# Side-chain replacements in a nanobody against a DUF3253 protein

A surface that mixes exposed hydrophobic groups with carboxylates poses a chemical problem: a binder must cover the former without depriving the latter of polar partners. The site examined here, on a DUF3253 domain-containing protein from a Rhodospirillaceae bacterium, spread both across helices and neighbouring loops. All structures and binding effects were computed rather than measured, and may be mistaken.

Target sequence: MNDAVPKPPPPELDPIAQAILDFLCLQEPPADVKPIEVAKFVATKRARRAASPNLWRRYLPAVRQQGKFLARQGRILIIHRGQPADPNSVKGLVRYRLVETDAKVDA

Starting nanobody (VHH) sequence: EVQLVESGGGLVQPGGSLTLSCAASGSINSDYAVAWYRQAPGKKRELVAGIIGGGSVFYMDSVKGRFTISRDNAKNSVYLQMNSLRAEDTAVYYCTANNSRYYYNPRSYYWGQGTLVTVSS

Modelled complex:
């Protein structure tokens, strides 16, 4: 619902949650992104010197936690086997997809 | 509506440099995520570099340290400085812009028509 006055942005997110949204925003839609890809993105941003090739492993648990948080908030879909899944019960390999807005952008 | 036009592609020797430019016909402000993609013959299109709202920058691993993405909002332009070019960088390069930072909006996702970069001896 976009009128003449833009709505304020949501409250500040955890930096990892923001990184999920940022990374998804860069992808060619439709895009289903693996949590490991976000973790690697985060690791690259935070390295002060040549990063260990395994630094992303430190961030993967936080990415998964924040992915579920975002899905519960309706900001992303958790995708399992190509289909949206319930973030509270899904198991196995998942991907993240941005929720598509219904708002029209005037030409 | 935003139209994007890439320029600056061409033939260059390995180790050389090129600067790609992307001019937007509509206003692209700092809230737009802007990116460069490339597609080599017979390969899937891949994200090369991007700038998201707030200024954070992404680079694919194979170009980090060699390529620099930048934007000039006053000129409605996005740039890709490519240094130390290699044969595997040969591709059509596309500029994109997307004003859907909080939610995906397909009507706010724009692509240019591409500019060819060839890296060959």

Residues were numbered sequentially along each chain, not by an antibody scheme. Initially, the binder's CDR2 lay against helical target residues D22, F23, L26, F41 and K45, its framework residues Y37, R45 and W111 engaged target E28, and CDR3 extended over adjacent loops. Each mutant was made from, and compared with, the best design so far, termed the incumbent; only improvements were carried forward. Residues below belong to the binder unless assigned to the target.

## 1. I52→F + P106→Y

The I52→F + P106→Y mutant was predicted to be less able to bind the target. I52 had rested against target D22 and L26, and P106 against target E100. No reliable complex emerged, so neither aromatic replacement could be singled out.

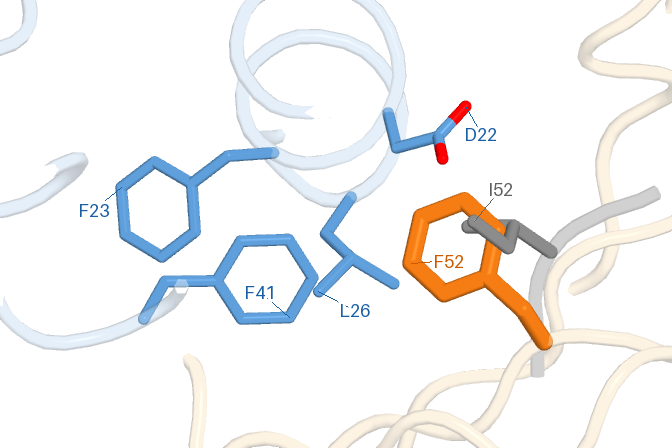
I52→F, with the old side chain in gray, the new in orange, and target D22, F23, L26 and F41 in blue. Here and below, any dashes link polar atoms that lie close in one sampled model; only those that persist from model to model count as bonds in the text.

## 2. Y104→F + Y109→R

Once Y104→F + Y109→R was introduced, the modelled interaction persisted at similar strength. Y104 had contacted target P29, L98, E100 and T101, whereas F104 found no stable partner. R109 kept tyrosine's hydrogen bond to the target Q27 backbone and exchanged packing on target P29 for a bond to the target C25 backbone, perhaps compensating.

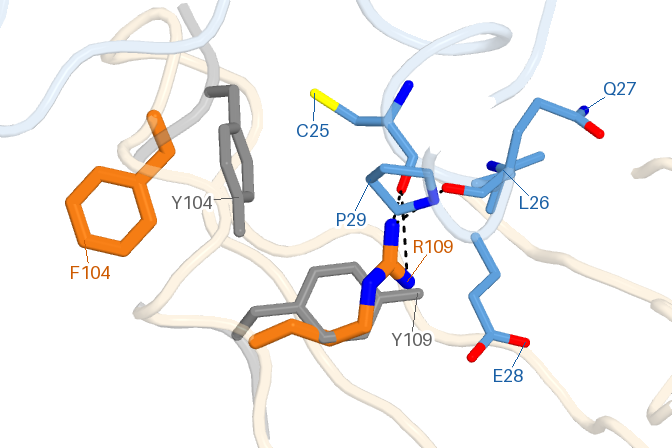
Y104→F + Y109→R near target C25 through P29, with the old binder superimposed on the new pose.

## 3. Y109→G

For predicted binding, Y109→G was severely detrimental. Tyrosine had hydrogen-bonded to the target Q27 backbone and lain against target P29; the mutant could not be placed with confidence. Beyond removing those contacts, glycine may have made CDR3 too flexible.

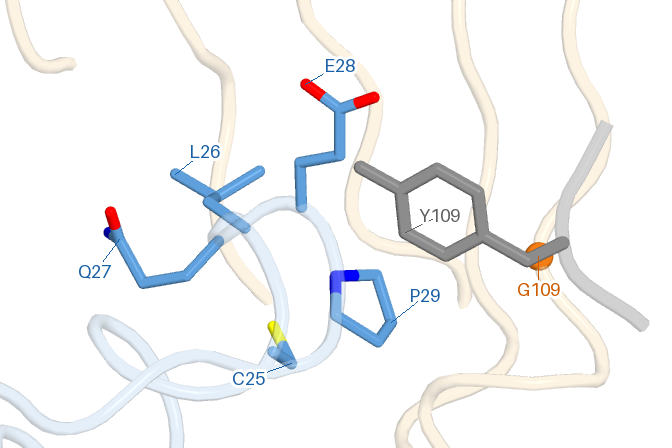
Y109→G beside target C25 through P29.

## 4. F58→Y + Y102→D

The F58→Y + Y102→D form was computed to perform on a par with the incumbent. Y58 covered target F23, L26 and F41 as phenylalanine had, suggesting room for the hydroxyl. D102 gave up tyrosine's contacts with target P9, P10 and R75, while the binder shifted and brought S100 against target C25.

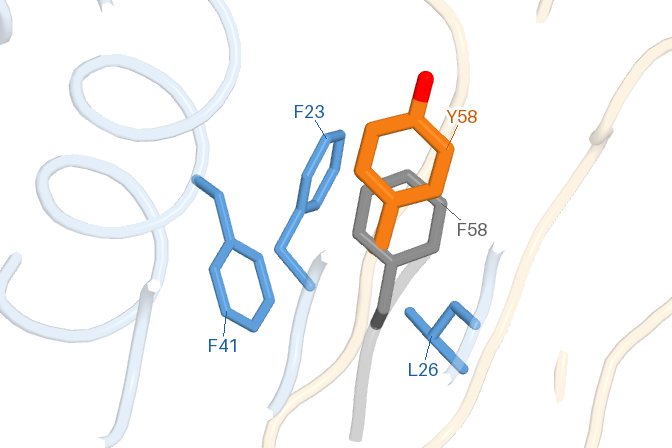
F58→Y with target F23, L26 and F41.

## 5. I52→W + S108→I

The I52→W + S108→I mutant was expected to bind about as tightly as the incumbent. W52 retained target D22 and L26 and also reached target F41, while position 108 lost a marginal contact with target V105. The binder repositioned, moving Y103 from target R75 to target L21, D22 and C25, so gains and losses may have cancelled.

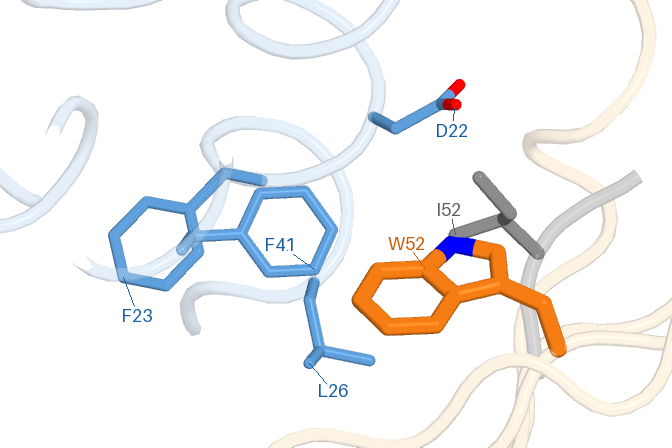
I52→W with target D22, F23, L26 and F41.

## 6. N98→M + Y109→T

N98→M + Y109→T was predicted to leave the nanobody far less able to bind. N98 and Y109 had hydrogen-bonded to the target backbone at C25 and Q27, respectively. Methionine's side chain cannot donate such a bond, but with two replacements and no dependable structure, the cause remained open.

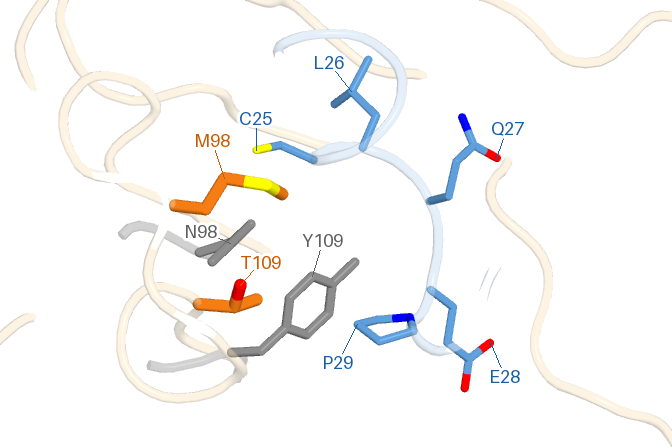
N98→M + Y109→T near target C25 through P29.

## 7. P106→K

With P106→K in place, computed binding remained essentially unaltered. Proline had packed against target E100, whereas lysine only grazed target T101, D102 and A103. In the shifted complex, R107 formed a salt bridge with target E100, possibly offsetting packing lost by Y104.

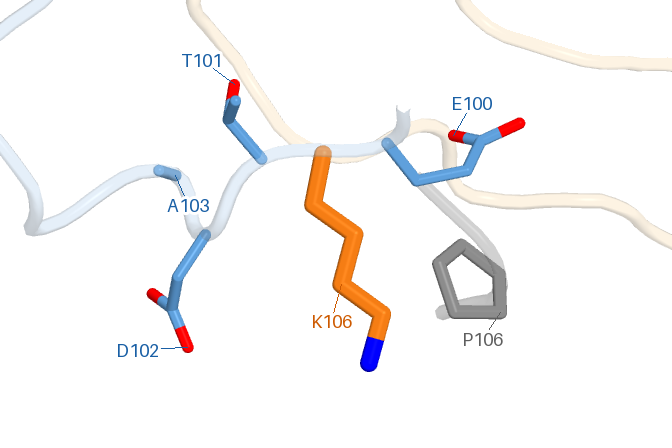
P106→K near target E100 through A103, with the old binder overlaid on the new pose.

## 8. V57→T + N98→R

For predicted binding, V57→T + N98→R was beneficial, and this mutant became the incumbent. Asparagine's hydrogen bond to the target C25 backbone gave way to arginine packing against that residue and forming a salt bridge with target E100. Position 57 remained peripheral. The binder also moved: A33 met target L26, S100 hydrogen-bonded to target Q18 and D22, and Y102 left target P9 and P10. Arginine's long aliphatic stem and charged tip plausibly suited this mixed surface, although its effect was not isolated.

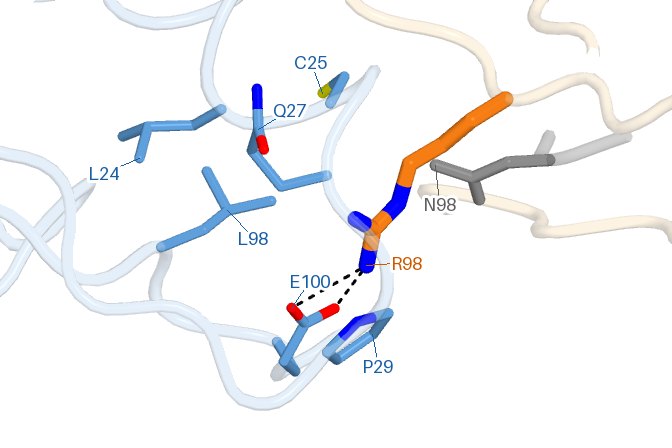
N98→R among target residues including C25, P29, L98 and E100.

## 9. A33→V

The A33→V form performed better than the incumbent in the predictions and succeeded it. Alanine had touched target C25 and L26; valine kept both and added target D22, although I52 lost target L26. The two extra methyl groups probably filled space against the target helix.

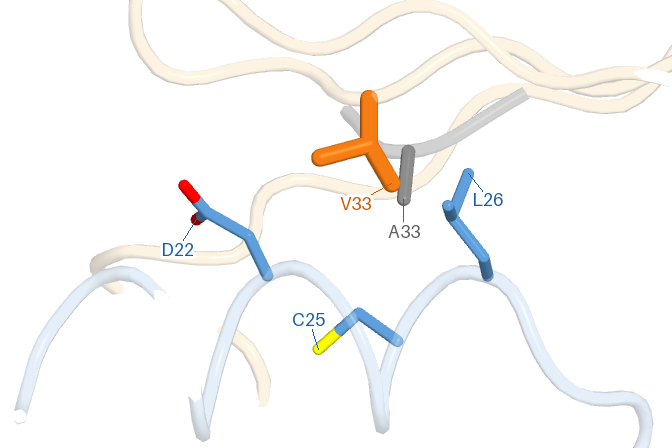
A33→V with target D22, C25 and L26.

## 10. R98→Y + N105→E

The R98→Y + N105→E mutant was expected to bind far less tightly than the incumbent. No trustworthy arrangement was obtained. Tyrosine could not reproduce the R98 salt bridge to target E100, and glutamate, replacing an asparagine without stable contacts, added negative charge against an acidic site. Either might have contributed.

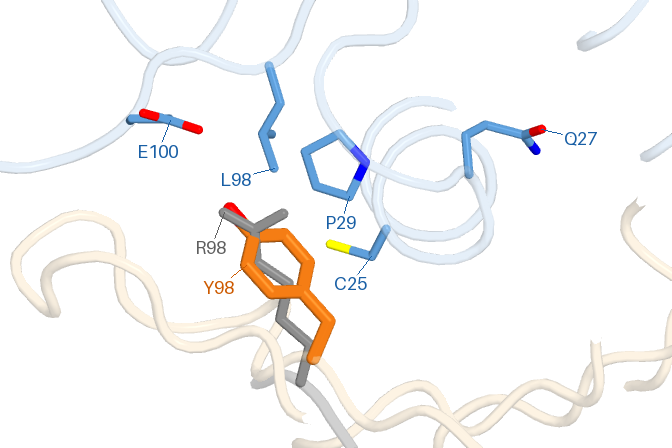
R98→Y with target C25, Q27, P29, L98 and E100.

## 11. I51→F + S56→Y

I51→F + S56→Y was predicted to make the nanobody much less able to bind. Y56 lay against target K45 as serine had, and F51 lost only a glancing contact with target L26. The contacts, some newly gained elsewhere, did not explain so large a decline.

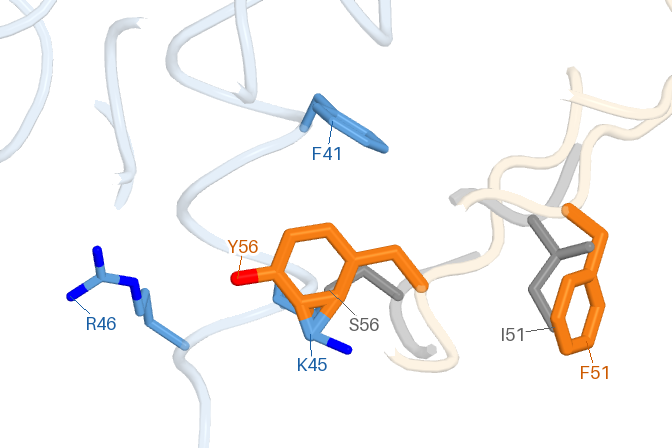
I51→F + S56→Y with target F41, K45 and R46.

## 12. I52→M

Once I52→M was introduced, the modelled interaction weakened. Methionine preserved isoleucine's packing against target D22 and F41 and added target L26. Wider contact was therefore insufficient; ordering a flexible, unbranched side chain may have cost more than it returned.

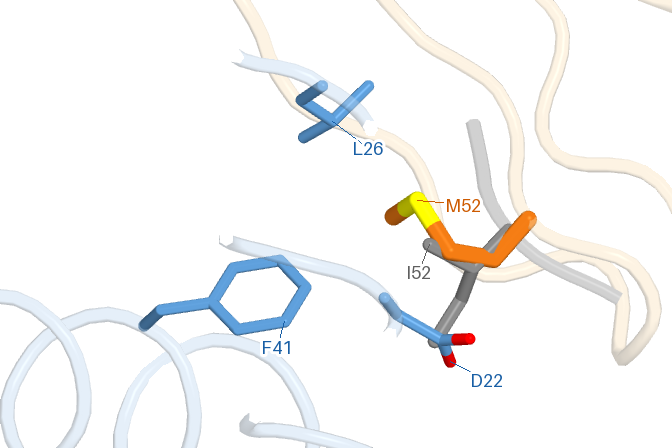
I52→M with target D22, L26 and F41.

## 13. S100→V + Y104→I

For computed binding, S100→V + Y104→I was strongly detrimental. Valine still touched target C25 but lost serine's hydrogen bond and packing with target D22. I104 abandoned tyrosine's contact with target V105 and merely brushed target E100 and T101. Depriving the target D22 carboxylate of a partner was a plausible cause, though the replacements were not separated.

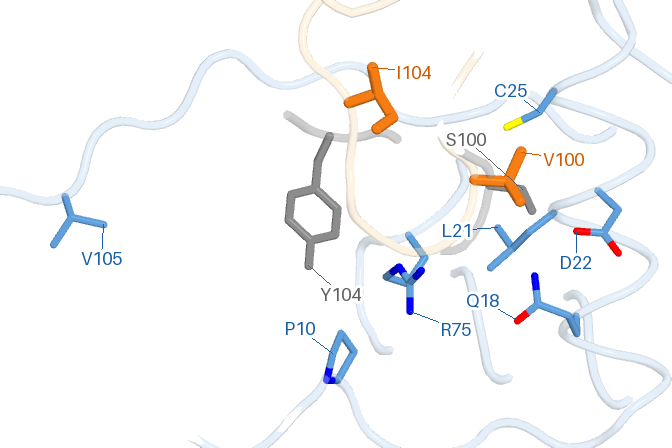
S100→V + Y104→I with target residues including D22, C25 and V105.

## 14. S100→M

The S100→M form was predicted to perform far worse than the incumbent. Methionine lay against target L21 and C25 without serine's hydrogen bond to target D22, and the displaced binder also lost the contact between V33 and that aspartate. This single replacement suggested that position 100 required a small, polar side chain.

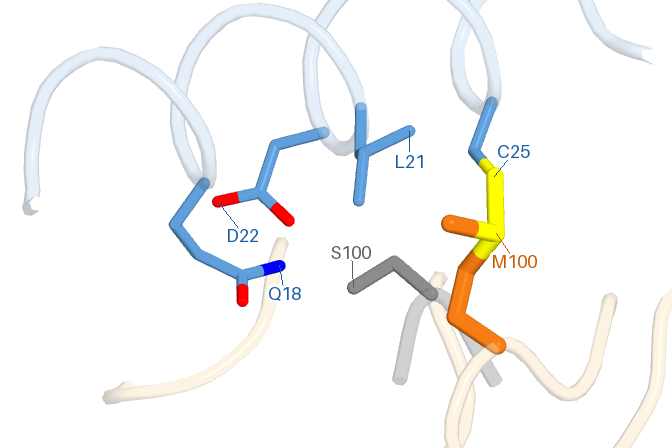
S100→M with target Q18, L21, D22 and C25.

## 15. Y102→A + Y109→V

The Y102→A + Y109→V mutant was expected to bind roughly as tightly as the incumbent. Y102 had lacked a persistent partner, whereas the A102 backbone hydrogen-bonded to target R75. V109 relinquished tyrosine's packing against target P29. Neither ring appeared essential here, perhaps because R101, Y103 and Y104 gained contacts.

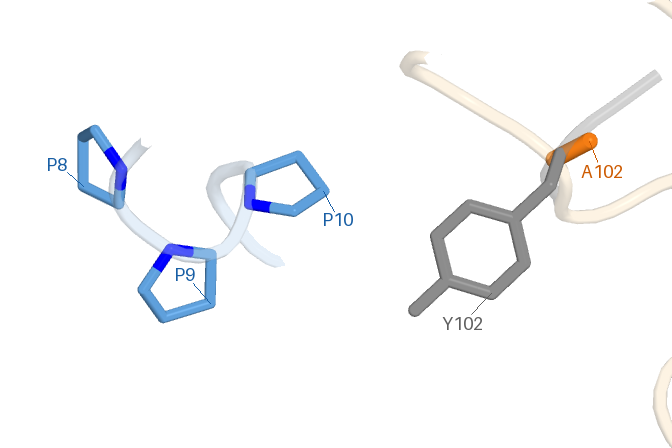
Y102→A with target P8, P9 and P10.

## 16. S100→Y + R101→S

S100→Y + R101→S greatly reduced the predicted ability to bind. Tyrosine hydrogen-bonded to target Q18 instead of D22 and lay against target L21 and C25, while position 101 made only faint contacts before and after. The binder shifted, separating V33 from target D22. A hydroxyl on so long a side chain apparently could not substitute for serine's, although losing arginine's charge may also have mattered.

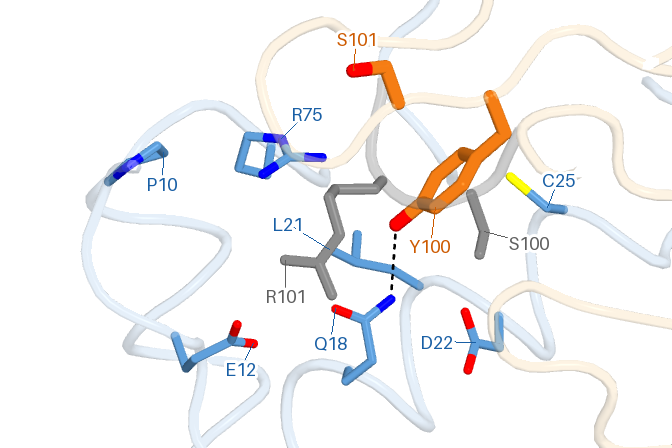
S100→Y + R101→S with target residues including E12, Q18, D22 and R75.

## 17. T57→L

Upon introduction of T57→L, the computed interaction weakened sharply. Threonine had skimmed target F41 and T44, and leucine skimmed only the former. Elsewhere, S100 lost packing against target D22, while I52 and Y103 gained contacts. These changes offered no clear explanation.

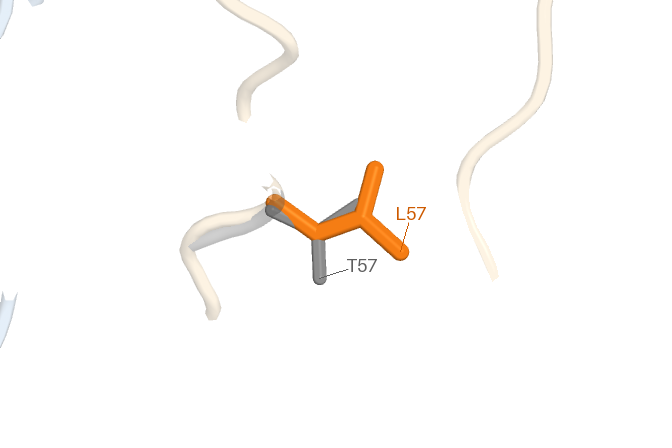
T57→L, with no target residue near enough to be drawn.

## 18. V34→A + I52→V

For predicted binding, V34→A + I52→V was beneficial, and both replacements were retained. Position 34 stayed at the fringe of target L26. Though smaller than isoleucine, V52 kept target D22 and F41 and gained target L26. Trimming these side chains may have let the binder settle more comfortably against the helices, but neither replacement was tested alone.

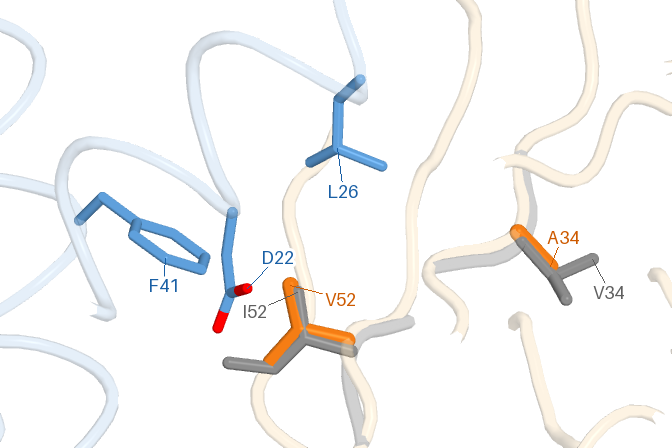
V34→A + I52→V with target D22, L26 and F41.

## The resulting design and the target's preferences

The best design carried A33→V + V34→A + I52→V + V57→T + N98→R. It was predicted to bind far better than the starting nanobody, with a confidently modelled interface.

Final sequence: EVQLVESGGGLVQPGGSLTLSCAASGSINSDYVAAWYRQAPGKKRELVAGIVGGGSTFYMDSVKGRFTISRDNAKNSVYLQMNSLRAEDTAVYYCTARNSRYYYNPRSYYWGQGTLVTVSS

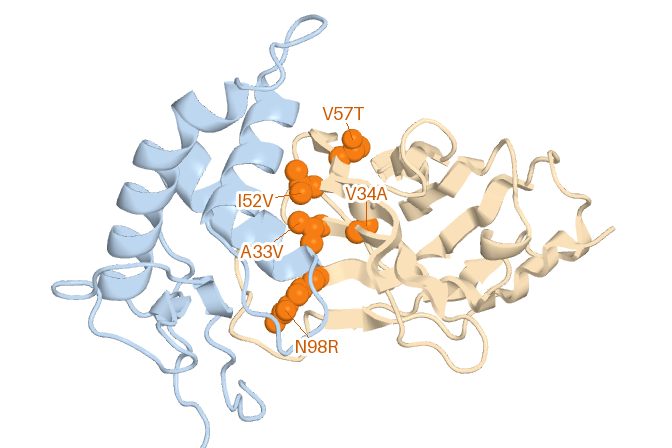
The whole final complex, with the target in pale blue, the binder in pale orange, and side chains differing from the start as orange spheres.

The predictions favored compact hydrophobic side chains against the target helices: V33 over target D22, C25 and L26, and V52 over target D22, L26 and F41. Beside them, an aromatic residue at 58 covered target F23 and F41, and Y103 lay against target L21, R75 and L98. The preferred design also gave the target's carboxylates polar partners: S100 for target D22, R98 for target E100, R101 for target E12, and R45, supported by Y37 and W111, for target E28. Those framework residues and Y103 were never varied.

The predictions disfavored larger or nonpolar replacements for S100, methionine at 52, leucine at 57 and glycine at 109. Paired replacements that put methionine or tyrosine at 98, or aromatics at 51 and 56, also fared poorly, whereas position 102 appeared tolerant. Overall, they favored a binder that covered the hydrophobic patch with modest bulk while keeping a small hydrogen-bond donor at 100 and a long, positively charged side chain at 98.